# Design review: a minibinder against a gammaproteobacterial integrase

The binder covers a surface where a helical face of the target lies beside the edge of a β-strand. The helix presents nonpolar side chains among a few polar ones, while the strand offers backbone groups for hydrogen bonding. The target is an integrase from Gammaproteobacteria, possibly a single domain of it.

Target sequence: MVSLSVNITNAAVISALIRAETLIMFLSAKGVQVKSVSLRHAQPVIRIARHAWCDEIKKQGRARFDHTGNDRFGRFRQGVYLDESGCRVVWSESIH

Starting minibinder, 64 residues: MKRNIDEIIVEGDAGKPPRYTVTDAPDASAPSPEVVFRIRNHNFGEEWRAAVRKVIEILREDEQ

Every structure and binding outcome here is computed, not measured. Each round mutates the incumbent, the best design so far, and is judged against it. Mutations are always in the binder.

## The binder's helix and loops

Round 1 combines K2->Q and L59->F. Binder K2, in a loop, hydrogen-bonds to the backbone of target V6. Binder L59, in the helix, rests against target V13 and I14 and makes a backbone hydrogen bond to N10. Engineered into the incumbent, these mutations are predicted to loosen binding. The variant has no reliable bound pose. Phenylalanine may be too bulky for the leucine site, but this pair cannot assign the blame.

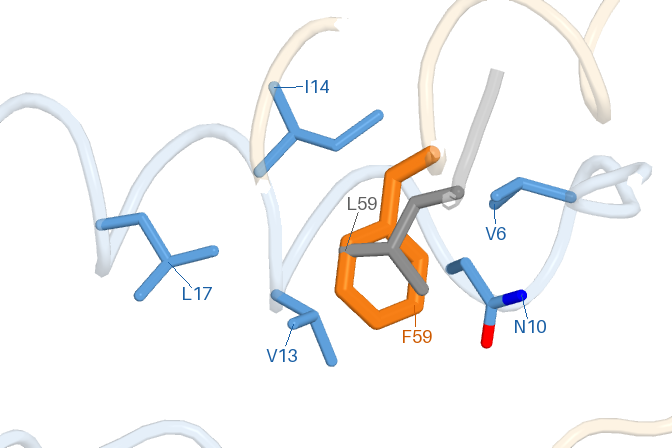
L59->F, with the old side chain gray, the new one orange, and target V6, N10, V13, I14 and L17 blue. The close-ups each come from a single predicted structure, whose polar contacts are dashed; the text goes by what most predictions agree on, which may be fewer bonds.

Round 2 pairs F44->N with D62->E. The binder's loop residue F44 lies on target I24 and V34, and its D62 hydrogen-bonds to target N10. Modelled binding deteriorates after these changes. The new contacts are uncertain, though exchanging an aromatic ring for a small amide plausibly uncovers a nonpolar patch.

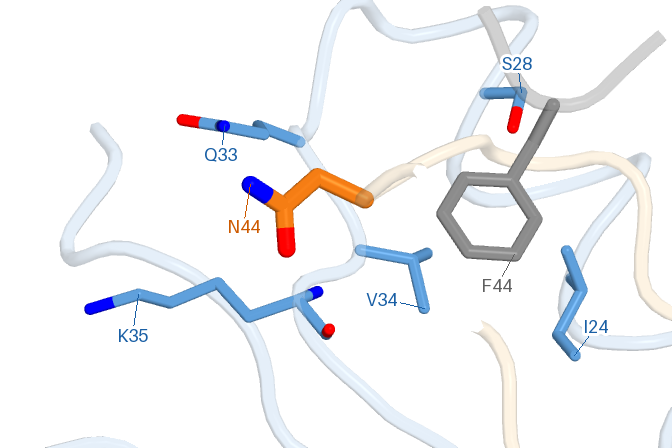
F44->N, overlaid on the incumbent's pose, near target I24, S28 and V34.

Round 3 makes I56->V and L59->V. Both original residues touch target I14, and binder L59 also reaches target V13. On this prediction, the pair would make binding weaker. No dependable placement emerges. Valine keeps both sites hydrophobic, so the loss may be one of reach.

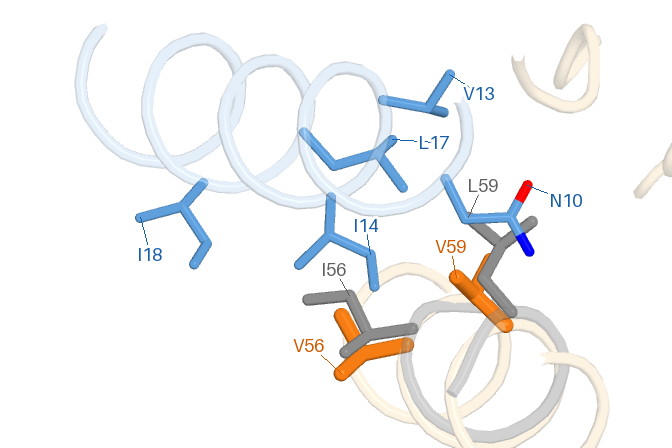
I56->V and L59->V, superimposed on the incumbent, beside target V13, I14 and L17.

## The paired strands and the neighbouring helix

Round 4 brings E34->D and F37->E to the binder's third strand. Binder E34 forms a salt bridge with target R40, while binder F37 contacts target L17 and V37 and pairs with the latter's backbone. Introducing these mutations greatly decreases predicted affinity, and the binding geometry is unresolved. A carboxylate among nonpolar side chains is probably costly, and the shorter aspartate may struggle to reach the arginine.

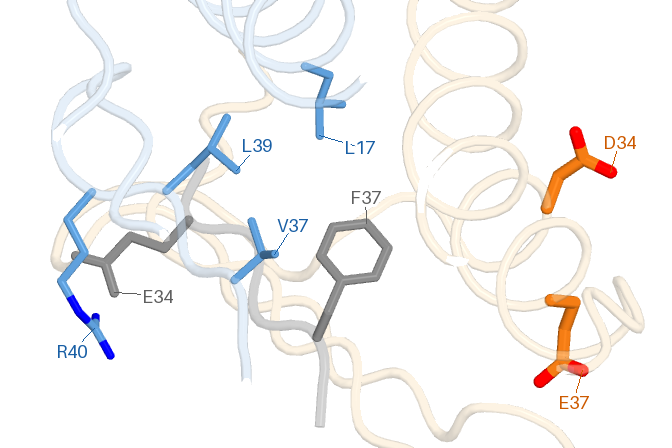
E34->D and F37->E, set in the incumbent's pose, with target L17, V37, L39 and R40.

Round 5 tests L59->E with E63->D. Binder L59 covers target V13 and I14, and binder E63 lies against target N7 and N10 and hydrogen-bonds to the backbone of A11. With these mutations, the binder is expected to grip the target far worse. It cannot be placed with confidence. Burying a charge where leucine sat is a likely penalty, although the shortening at position 63 may contribute.

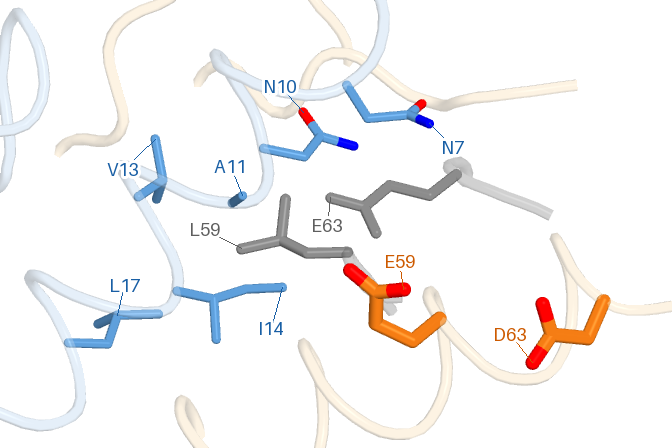
L59->E and E63->D, overlaid on the incumbent, with target N7, N10, A11, V13 and I14.

Round 6 combines F37->R and D62->L, replacing the ring against target L17 and V37 and the hydrogen-bond partner of target N10. This variant may well bind far less tightly than the incumbent, according to the prediction. Its contacts cannot be read reliably. Together with round 4, it suggests that binder position 37 dislikes either charge, though neither round isolates that site.

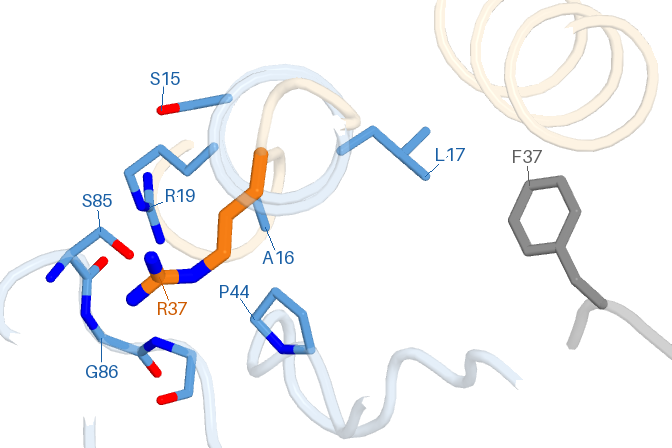
F37->R, placed in the incumbent's pose, with target residues including A16, L17 and R19.

Round 7 changes only V35->M. Binder V35 pairs backbone to backbone with target L39 and also leans on that residue. Built into the incumbent, the mutation loosens computed binding and leaves the pose in doubt. Valine's β-branched shape favors a strand, and the longer, more flexible methionine may support the pairing less well.

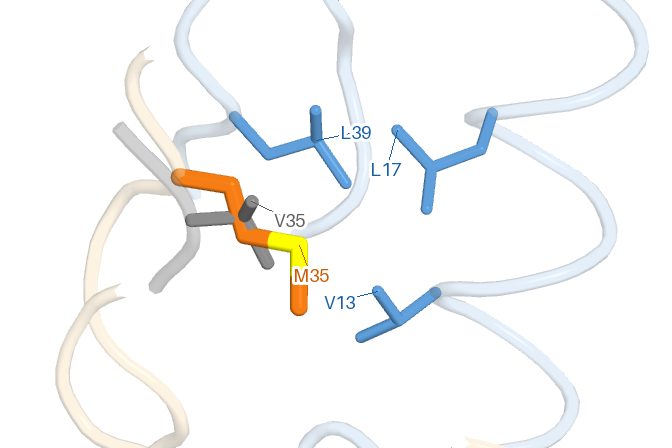
V35->M beside target V13, L17 and L39.

Round 8 joins I56->P to D62->E. The original helix residues touch target I14 and hydrogen-bond to target N10, respectively. Predicted binding deteriorates sharply, with no trustworthy arrangement of the complex. Proline lacks the backbone NH that a helix uses for hydrogen bonding, so a distorted helix is a reasonable suspicion, but the glutamate's share is unknown.

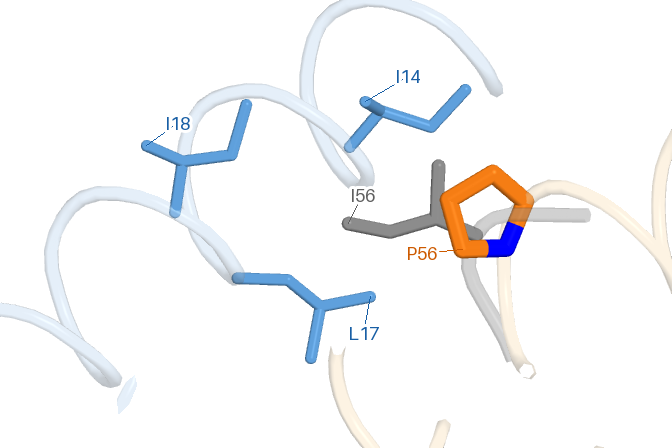
I56->P, superimposed on the incumbent, facing target I14, L17 and I18.

## Nonpolar contacts of the loop, strand and helix

Round 9 makes F44->S alone, removing the ring that lies on target I24 and V34. On this prediction, serine would make binding weaker. No clear pose is available, but the result agrees with round 2: in the starting design, a small polar residue seems unable to replace this nonpolar contact.

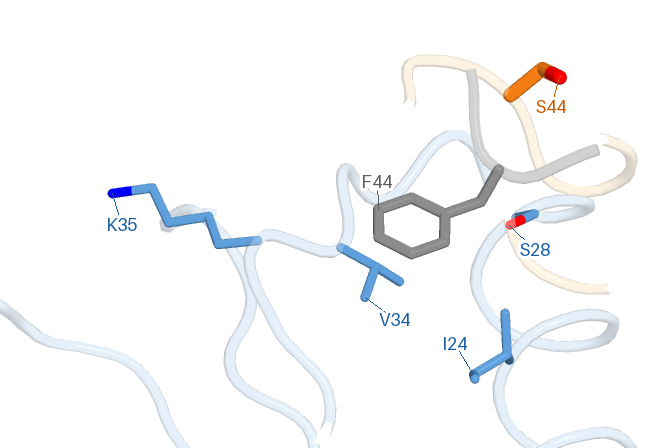
F44->S near target I24, S28, V34 and K35.

Round 10 pairs V35->S with F44->K, altering the strand contact with target L39 and the loop contact with target I24 and V34. Introducing both markedly decreases computed affinity. The binder's position is uncertain. Each mutation trades a hydrophobic side chain for a polar one, and their costs may add.

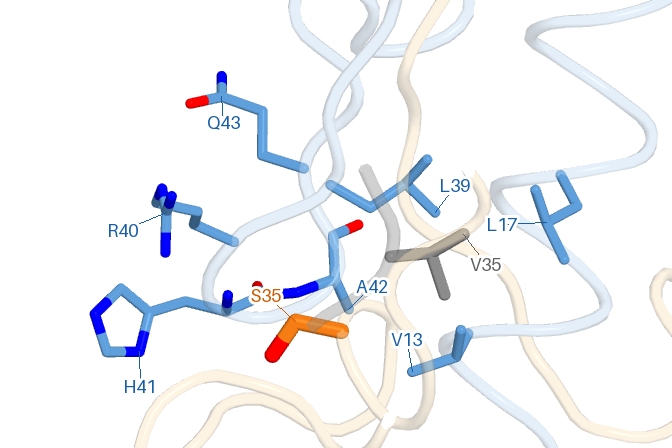
V35->S, overlaid on the incumbent's pose, with target V13, L17, L39 and R40.

Round 11 tries V35->Y at the same strand position opposite target L39. With tyrosine, the binder is modelled to grip the target much worse, and no convincing complex results. The ring may be too large. Methionine, serine and tyrosine all lack valine's combination of compact branching and hydrophobicity, which may be what this site needs.

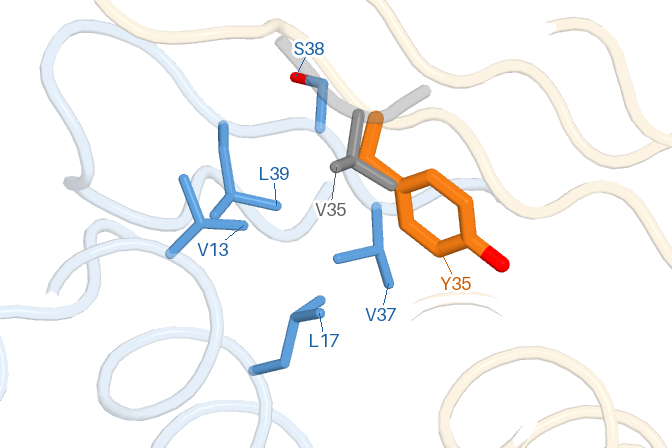
V35->Y among target V13, L17, V37, S38 and L39.

Round 12 isolates L59->F, at the leucine over target V13 and I14. Taken alone, this variant may well bind far less tightly than the incumbent, the prediction indicates. Again its pose is unsettled. Phenylalanine is enough to cause a loss without the K2->Q of round 1, and the contacts do not explain why that pair suffers less. Leucine's shape appears to matter as well as its hydrophobicity. The starting design is still the incumbent.

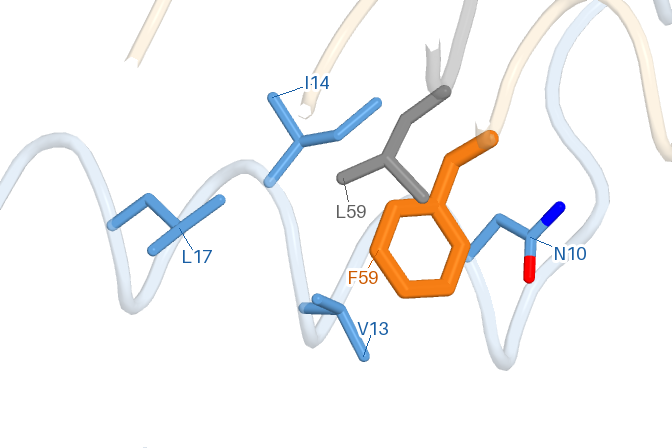
L59->F against target N10, V13, I14 and L17.

## The surface around target L17 and E21

Round 13 combines H42->S and V52->Y. Binder H42, in a loop, has no persistent target contact, and binder V52, in the helix, only grazes target L17 and E21. Engineered into the incumbent, the mutations are predicted to tighten binding greatly, and both are carried forward.

Binder Y52 lies against target L17, E21 and I24 and hydrogen-bonds to the backbone of L17 and E21, while binder S42 merely brushes target V34. Elsewhere, binder I39 meets target V34 and pairs with the K35 backbone, and binder R40 makes a backbone hydrogen bond to target Q33. In exchange, binder F44 leaves target V34, binder W48 leaves target I24, and binder R49 loses its salt bridge to target E21. Filling the space at position 52 is a plausible cause of the gain, but serine could also help by changing the loop.

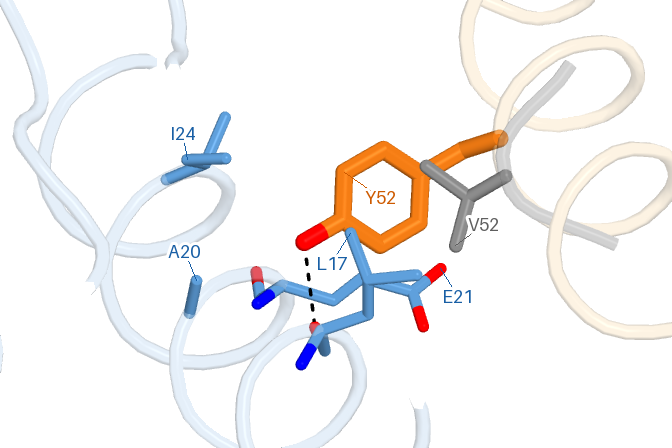
V52->Y with target L17, A20, E21 and I24.

Round 14 makes I56->Q and R60->L. In the new incumbent, I56 sits on target L17, and R60 lightly touches target I14 and I18. Computed binding deteriorates severely after these mutations.

Both new side chains contact target I14. Binder F44 now meets target E21 and binder L59 meets target N10, but binder R40 loses its backbone hydrogen bonds to target Q33 and K35, and binder Y52 loses its bond to the target E21 backbone. A polar amide at position 56 may suit this nonpolar face poorly and shift the helix, although the two mutations are not separated.

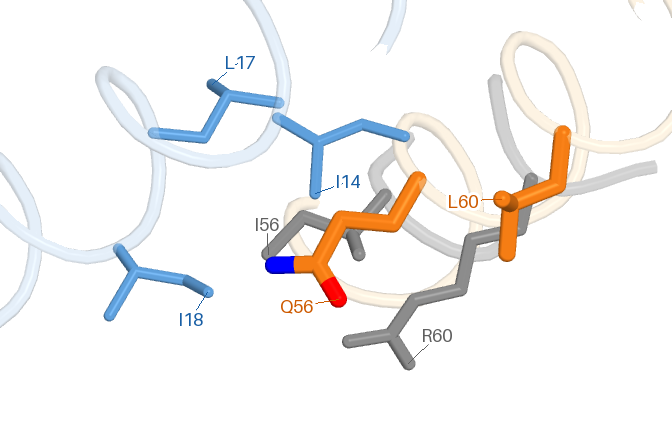
I56->Q and R60->L opposite target I14, L17 and I18.

Round 15 tests F37->E and I39->L. Binder F37 touches target V37 and pairs with its backbone, while binder I39 touches target V34 and pairs with K35. On this prediction, the changes would make binding much weaker. There is no secure pose to inspect. As in round 4, charge at position 37 is a suspect, and losing β-branching at position 39 may also weaken the strand.

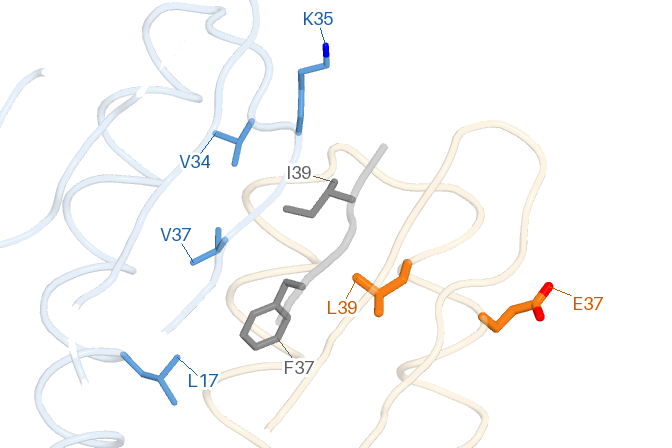
F37->E and I39->L, set in the incumbent's pose, with target L17, V34, K35 and V37.

Round 16 combines F37->I and Y52->I, replacing the ring on target V37 and the ring spanning target L17, E21 and I24. Introducing the isoleucines increases predicted affinity, and this variant becomes the incumbent.

Binder I37 keeps the backbone pairing with target V37, and binder I52 contacts target L17 and E21 without tyrosine's hydrogen bonds. Binder W48 returns to target I24, and binder P31 and G45 gain backbone hydrogen bonds to target T9 and S28, respectively. The contacts that binder I39 and R40 acquired in round 13 disappear. Isoleucine may favor the strand at position 37 and leave room for the tryptophan when placed at 52, but the credit belongs to the pair.

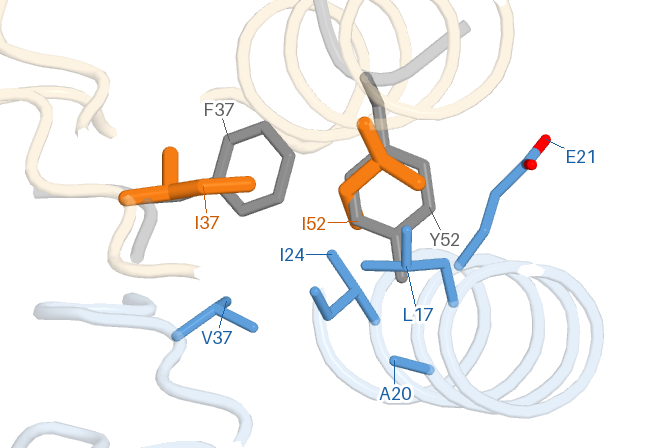
F37->I and Y52->I with target L17, A20, E21, I24 and V37.

## The rim at target N10

Round 17 makes D62->A, removing a side chain that hydrogen-bonds to target N10. With alanine, the binder is predicted to grip the target better, and the mutation is kept. Binder A62 has no lasting target contact, and the bond from binder P31 to target T9 is lost, so the contacts do not explain the gain. Alanine may stabilize the helix, or spare the cost of stripping water from an aspartate.

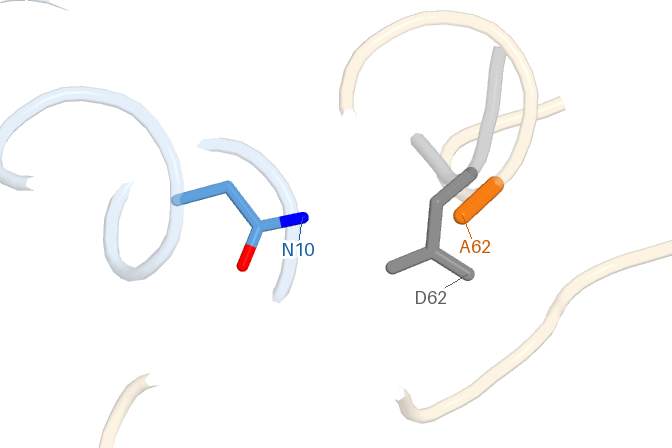
D62->A beside target N10.

## The interface as a whole

The best design is the round 17 variant, which carries F37->I, H42->S, V52->I and D62->A relative to the start and is predicted to bind far better.

Its sequence: MKRNIDEIIVEGDAGKPPRYTVTDAPDASAPSPEVVIRIRNSNFGEEWRAAIRKVIEILREAEQ

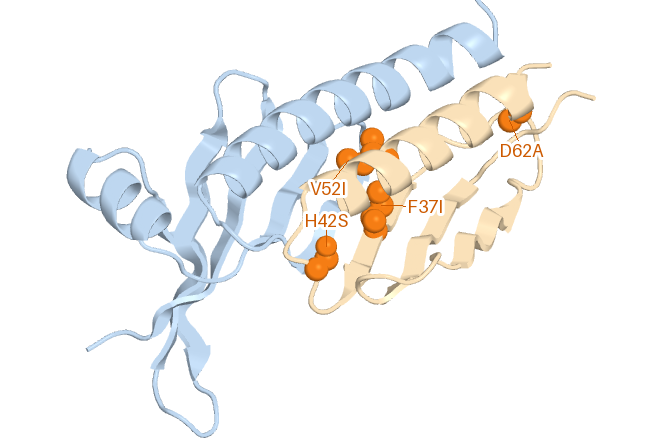
The whole final complex, with the target pale blue, the binder pale orange and the side chains that differ from the start as orange spheres.

The predictions favor a binder that pairs a strand with the target's strand and lays a hydrophobic helix along the target's helical face. On the strand, binder V35 and I37 bond to the backbones of target L39 and V37, and branched nonpolar side chains appear to suit both sites. Binder E34 adds a salt bridge to target R40.

On the helix, the favored design uses aliphatic I52, V55, I56 and L59 to cover target V13, I14 and L17, while the large aromatic W48 bridges target I24 and the stretch from V34 to V37. Polar contacts border this core: binder R53 forms a salt bridge with target E21, binder E63 hydrogen-bonds to target N10, and the backbone of binder G45 bonds to target S28. Alanine is preferred to aspartate at binder position 62, even at the price of a hydrogen bond.

Single mutations argue against methionine or tyrosine at binder position 35, serine at 44 and phenylalanine at 59, at least in the starting design. With less certainty, because the mutations come in pairs, the predictions also disfavor charge at 37 or 59, shortening both 56 and 59 to valine, and proline or glutamine at 56.